Target, a thioredoxin-like fold domain-containing protein from Bacteroidota: MIILTFLIIQCKQSREENNSISKNLSIKKNILEQQKKSIRGKKIKSLSDILEDSLKTSNKTIFLYNGFDCGTCIDVGYEISKKIDSLNKSKKVYIISTSANIGRDQLKNSYIDYVYNDEKDLIRKELKFIYTPVFLRLDIEGSIKNVFFPNYNRDFKAEENFILKCVSK

Starting design, a 77-residue minibinder: MEEALRLFSELQRALDEGRPEDVRRVAAEMVALYAEAARRGDRELMELLRIFVTYAAAKDPGAFDIRDLERARRAAQ

Predicted structure:
């Protein structure tokens, strides 16, 4: 009697928690998917100024973050960037920070290549302050073709699919 | 978590009804909740609020600036 009542209450509480978690995940997913759609196909006009070379925009991948973003998500972004670079040297990832604290995250991740600084936050302004950290894969014309948000809750299949798109010839 | 969802519902209504004073008020409440989440290390709530503010900033850039969250986090430390 008492044991059965307790088990029923526990089951109801677990179902209510799962429903709330599912609703929260759905809301976050919907917002982020809308942001991807809103910027897909756009060119990033400020990018050539920040990279100091307009030729760097064609068929490249951009990793954009702010130092106040989720720290473990930034670390995932650096990990993915290193993997892309190791798989295809000609498709090097361009890492861009929108904060003055570039050295902290670069040192933490043992990243030996150059990290660019968007001091005026021009890229996020141009893209209506989309969520960061974010990967932006550019096509041959420099238009955004794929958008991927690295996260501490790893989806390794989604990461692998994105990496394969970045390194494909 | 429930408070962030309530604030997001208020935000969506204020945006849909064109009430900029309410948008700005909700923005301030979200910034305050973010600072509280940062102080206690609530990573999931911080992520949710940053996503909500980016949504708001895309619809009303004058009322919302993601950099307000960045400043609030710095001040909370």
């Amino acid at each position: 009697m008492i044991i059965l009542t307790f088990l029923i209450i526990q089951c109801k509480q677990s179902r209510e928690e799962n429903n709330s978690i599912s609703k929260n995940l759905s809301i976050k997913k919907n917002i982020l998917e809308q942001q991807k759609k809103s910027i897909r196909g756009k060119k990033i006009k400020s990018l050539s100024d920040i990279l100091e070379d307009s030729l760097k925009t064609s068929n490249k991948t951009i990793f954009l973050y702010n130092g106040f973003d989720c720290g473990t998500c930034i670390d995932v972004g650096y990990e993915i960037s290193k993997k892309i670079d190791s798989l295809n040297k000609s498709k090097k990832v361009y890492i861009i920070s929108t904060s003055a604290n570039i050295g902290r995250d670069q040192l933490k991740n043992s990243y030996i290549d150059y990290v660019y600084n968007d001091e005026k936050d021009l890229i996020r302004k141009e893209l209506k302050f989309i969520y960061t950290p974010v990967f932006l894969r550019l096509d041959i014309e420099g238009s955004i073709k794929n958008v991927f948000f690295p996260n501490y809750n790893r989806d390794f299949k989604a990461e692998e699919n994105f990496i394969l798109k970045c390194v494909s010839k | 978590m429930e408070e962030a969802l309530r604030l997001f519902s208020e935000l969506q209504r204020a945006l849909d009804e064109g009430r900029p004073e309410d948008v700005r008020r909700v923005a301030a409440e979200m910034v305050a909740l973010y600072a509280e989440a940062a102080r206690r290390g609530d990573r999931e709530l911080m992520e949710l609020l940053r996503i909500f503010v980016t949504y708001a900033a895309a619809k009303d850039p004058g009322a919302f600036d993601i950099r307000d969250l960045e400043r609030a986090r710095r001040a909370a430390q």

The site combines a helical face of the target (N24, I27, K28, I31, L32, Q35) with loops carrying F68, K128 to Y131, N151 and Y152. The starting binder lays helix 3 across both regions, with helix 1 beside the target's I27 and helix 4 beside its F68. All structures and outcomes here are computed, and no binding has been measured. Each candidate changes the incumbent, the best design so far, and is compared with it.

The first candidate is A27→L, in binder helix 2, where alanine has no steady contact with the target. Its predicted affinity is about the same. Leucine also stays clear of the target, and the starting design remains the incumbent.

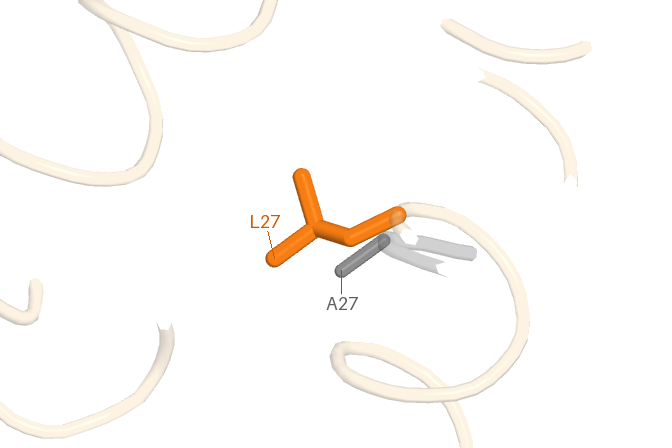
A27→L, with no target residue near enough to draw; close-ups show the old side chain in gray, the new one in orange and target residues in blue. Only one of the repeated predictions is pictured each time, with dashes for its possible hydrogen bonds; a bond that most other predictions lack is treated as absent in the text.

L69→V shortens a helix 4 side chain that has no regular partner on the target. The model marks this as probably a neutral change. Valine finds no partner either, and the change is set aside.

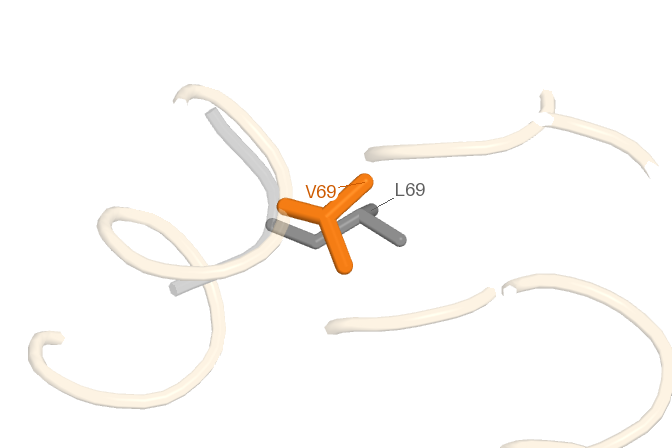
L69→V, with no target residue close enough to show.

A58→Q lengthens a helix 3 residue that only grazes the target's K128. Predicted affinity turns out higher. Glutamine rests against the target's Q35 and K128 and hydrogen bonds to the K128 backbone, while binder R67 no longer sits near the like charge of target K125. The amide probably helps by reaching a backbone group that alanine cannot bond to. This candidate becomes the incumbent.

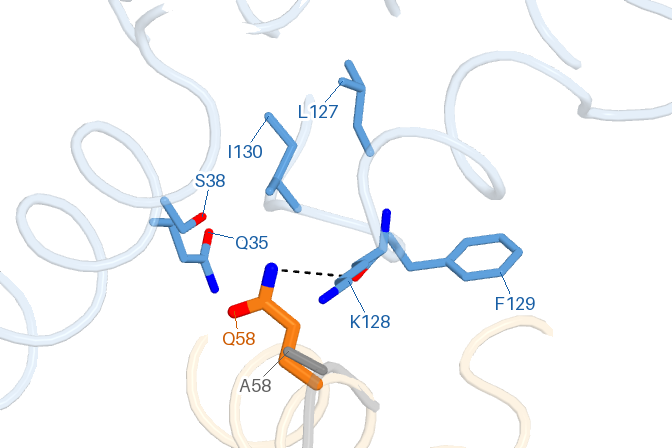
A58→Q beside target Q35, S38, L127 and K128.

A27→L returns, now alongside Q58, at a position still out of contact with the target. It is predicted to improve binding. Leucine again touches nothing on the target, but binder Q58 gains a hydrogen bond to the backbone of target L127. Any effect is presumably indirect, perhaps through how the binder's helices settle together. L27 is carried forward.

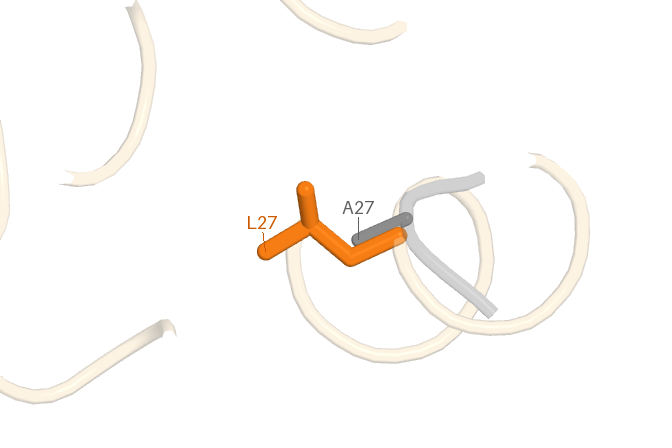
A27→L in the Q58 background, with no target residue near enough to draw.

E47→N alters a helix 3 glutamate that forms a salt bridge with target K28 and a hydrogen bond with target N151. Binding is expected to fall sharply relative to the incumbent. Asparagine hydrogen bonds to target Y131 but keeps neither original contact. Shorter and uncharged, it probably cannot make up for the lost pairing with lysine. E47 stays.

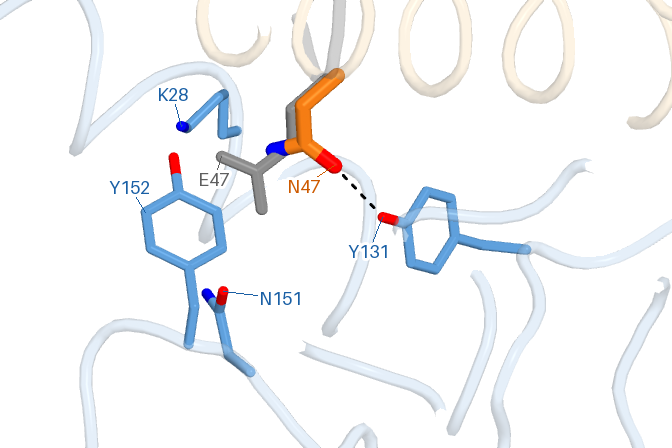
E47→N among target K28, Y131, N151 and Y152.

M1→F and Q58→R come together. The binder's N-terminal methionine lies against target N24, while its Q58 touches target Q35 and K128 and hydrogen bonds to S38 and the backbone of L127 and K128. This variant's predicted affinity drops steeply. Both new residues keep their predecessors' contacts, so contacts do not explain the loss. A positive charge beside target K128 could be unfavorable, but neither change is tested alone. Both are dropped.

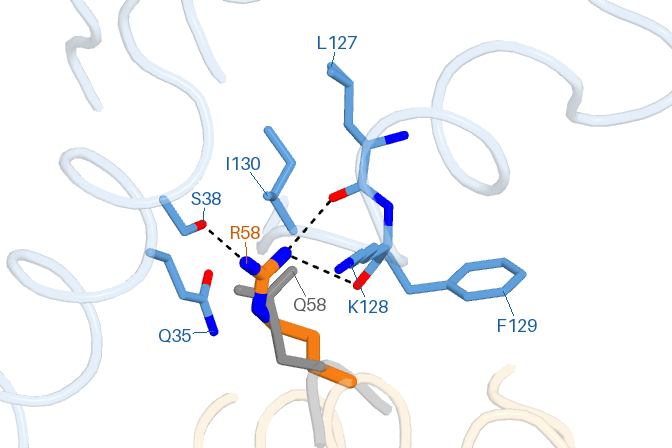
Q58→R near target Q35, S38, L127 and K128.

E70→L replaces a helix 4 glutamate that leans on target F68. The variant is predicted to be a worse binder. Leucine keeps that contact, and binder A57 and I66 pick up target F129 and F68, respectively. However, binder R74 leaves F68, and Q58 loses its bond to the target's L127 backbone. Glutamate may better suit a spot near target R124, with which it pairs in the starting design. The incumbent stands.

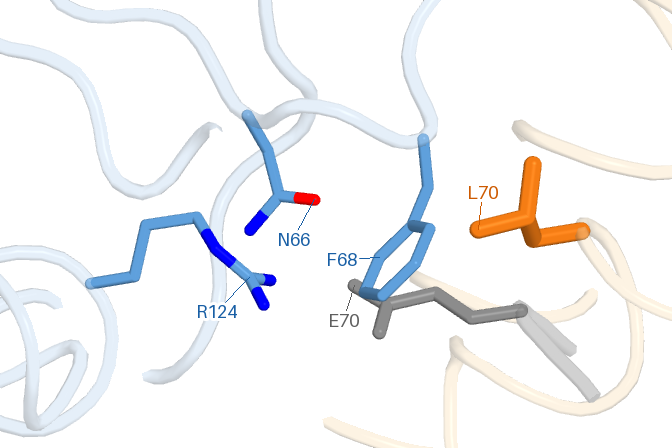
E70→L with target N66, F68 and R124.

R43→M and E47→M remove two charges from helix 3, where arginine lies against target Y152 and glutamate bonds to target K28 and N151. Computed affinity following the pair is lower. Both methionines contact Y152, and binder E44 takes over the K28 salt bridge and hydrogen bonds to Y152. Binder L48 replaces M1 against target N24. The substitute salt bridge may soften the loss of E47, though the two changes cannot be separated. Neither is kept.

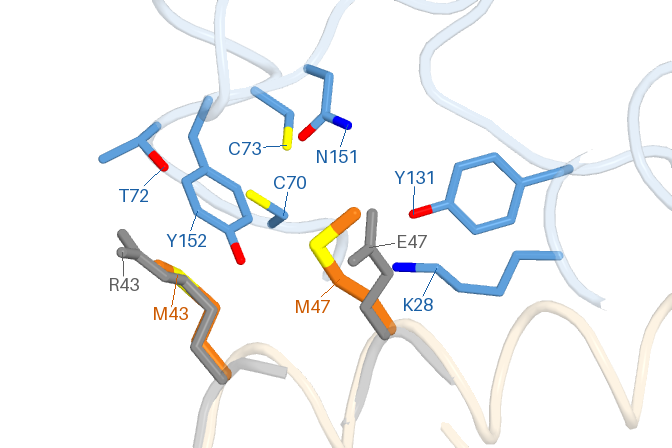
R43→M and E47→M near target K28, T72, N151 and Y152.

T54→V changes a helix 3 threonine that hydrogen bonds to target Q35 and sits against target Y131. It is predicted to impair binding severely. Valine only brushes the target's Q35, F129 and Y131, and the binder's M1 and Q58 lose their links to target N24 and L127, respectively. Valine has nearly threonine's shape with a methyl in place of the hydroxyl, so the missing hydrogen bond is the likely cause. T54 stays.

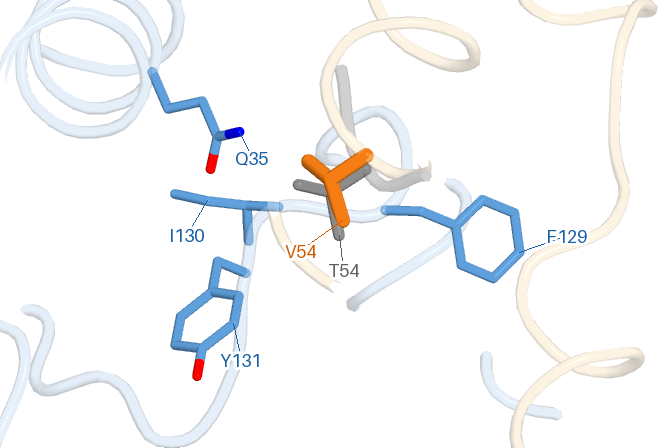
T54→V facing target Q35, F129, I130 and Y131.

T54→E puts a longer, charged side chain in place of the same threonine, between target Q35 and Y131. Binding is expected to decrease greatly. Glutamate forms a salt bridge with target R124 but gives up both of threonine's contacts. Binder R50 also shifts, losing its hydrogen bond to target Y131, gaining one to T132 and coming near the like charge of R124. Together with valine, this suggests that the position needs a compact side chain able to bond to Q35. The change is discarded.

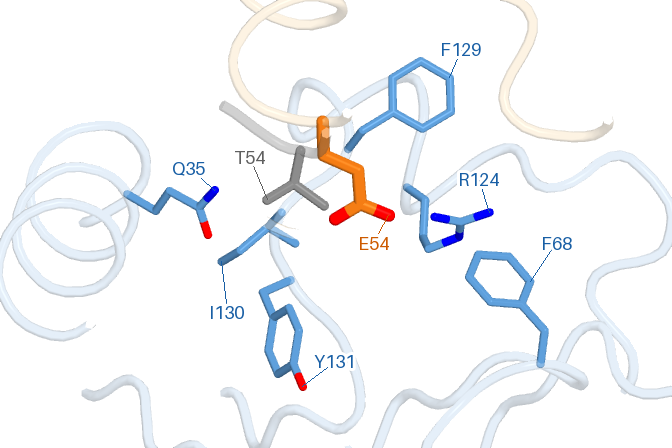
T54→E with target Q35, R124, F129 and Y131.

R43→E and A57→R both fall in helix 3, where the arginine contacts target Y152 and the alanine skims target K128 and F129. The variant's modelled affinity is much reduced. Glutamate still meets Y152 and the new arginine rests on F129, but binder R50 loses its salt bridge to target D69 and its bond to the T132 backbone. Either change could be behind that disturbance, and the incumbent is retained.

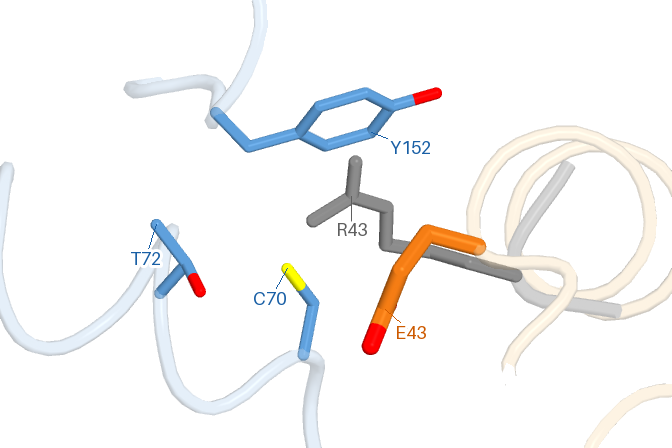
R43→E near target C70, T72 and Y152.

Q58→N is paired with L69→V. The glutamine touches target Q35 and K128 and bonds to S38 and the L127 and K128 backbone, while the leucine has no steady target contact. The pair is predicted to give a better binder. Of glutamine's contacts, asparagine keeps only the K128 backbone bond, and valine stays off the target. Binder T54, A57 and R71 gain contact with target I130, F129 and F68, respectively, although binder L48 leaves target K28 and R50 leaves D69. A shorter amide may let helix 3 settle closer to the loop. L69→V was neutral in an earlier background, but so was A27→L, so the credit cannot be assigned. Both changes enter the incumbent.

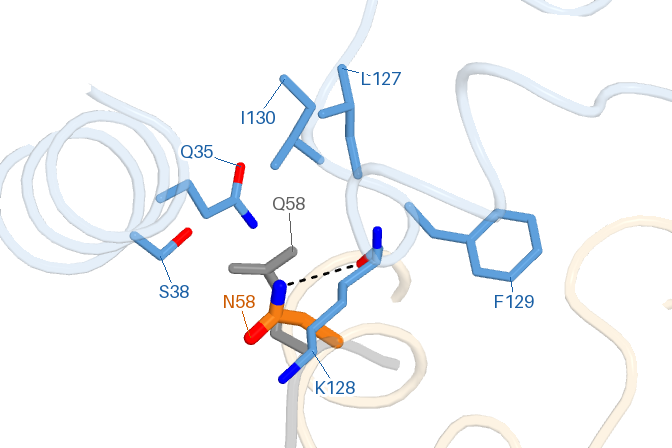
Q58→N beside target Q35, S38, L127 and K128.

R71→V and R73→Y replace two helix 4 arginines, the first touching target F68 and the second lacking a steady contact. Predicted affinity is essentially unchanged. Valine still meets F68, and tyrosine finds no partner. Binder E70 gains a hydrogen bond to target N66, while R50 loses its bond to target Y131 and T54 its contact with I130. These shifts may roughly cancel, and the incumbent stays.

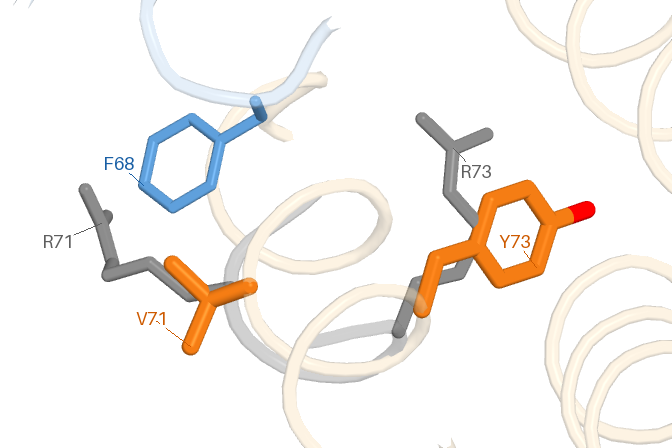
R71→V and R73→Y with target F68.

L5→N comes with R43→A. The helix 1 leucine lightly touches target N24 and I27, and the arginine hydrogen bonds to target T72 and lies along Y152. Together the changes are predicted to weaken binding a great deal. Asparagine bonds to N24, but alanine loses T72 and hardly reaches Y152, and binder R74 loses its bond to the target's G67 backbone. Losing the arginine is a plausible cause, though the polar residue in helix 1 could also contribute. Neither is kept.

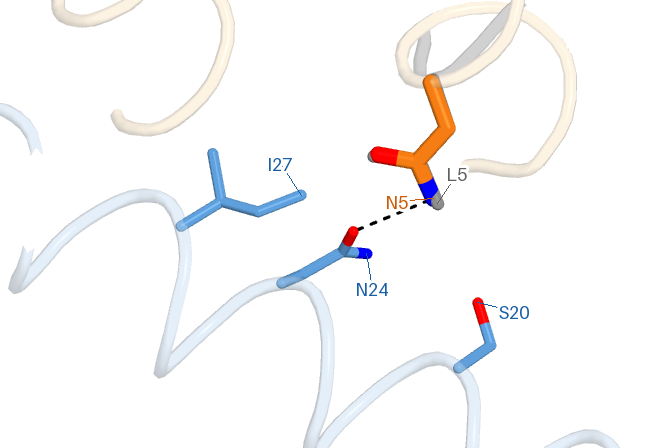
L5→N near target S20, N24 and I27.

E47→Y and A57→T alter the glutamate bonded to target K28 and N151 and the alanine resting on target F129. Binding is expected to fall far below the incumbent's. Tyrosine lies against the target's K28, Y131, N151 and Y152, and threonine hydrogen bonds to the F129 backbone. Yet the salt bridge is gone, as are binder R50's bond to target Y131 and the hold of binder R71 and R74 on the target's G67–F68 loop. As with the other replacements of E47, lost charge pairing may matter, though T57 could share the blame. Both are rejected.

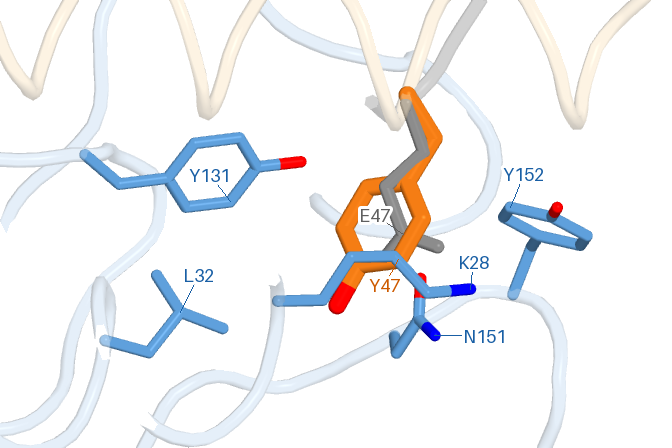
E47→Y among target K28, L32, Y131, N151 and Y152.

The best design overall carries A27→L, A58→N and L69→V. It is predicted to bind far better than the start, with a confidently modelled interface.

Final design: MEEALRLFSELQRALDEGRPEDVRRVLAEMVALYAEAARRGDRELMELLRIFVTYAANKDPGAFDIRDVERARRAAQ

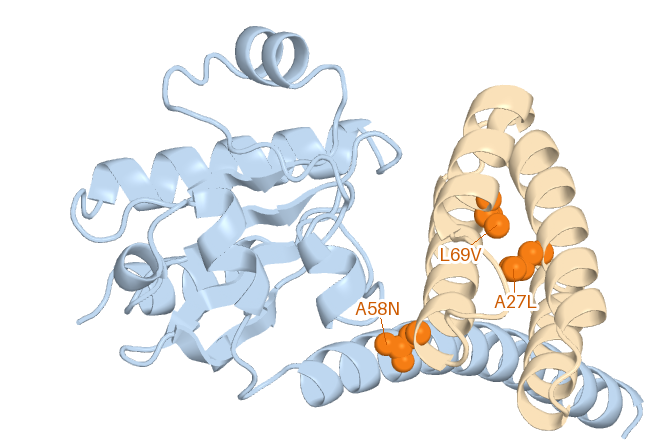
The final complex, with the target in pale blue, the binder in pale orange and side chains that differ from the start as orange spheres.

For this target, the predictions favor a binder whose helix 3 combines a hydrophobic center with well-placed polar groups. Binder F8, I51, F52 and Y55 cover the target's I27, I31 and L32, while helix 4 meets its F68 and F129. The hydrophobic center is never varied, so its role is inferred from structure alone.

The clearest preferences are for glutamate at binder position 47, facing target K28 and N151, and threonine at 54, facing Q35 and Y131. Position 58 favors a neutral amide that bonds to the target's K128 backbone, and position 70 does better with glutamate than leucine near target F68 and R124. Arginine at 43 and alanine at 57 look worth keeping, though they are changed only in pairs. The predictions argue against removing the charge at 47, losing the hydroxyl at 54, or trading these polar contacts for extra nonpolar surface.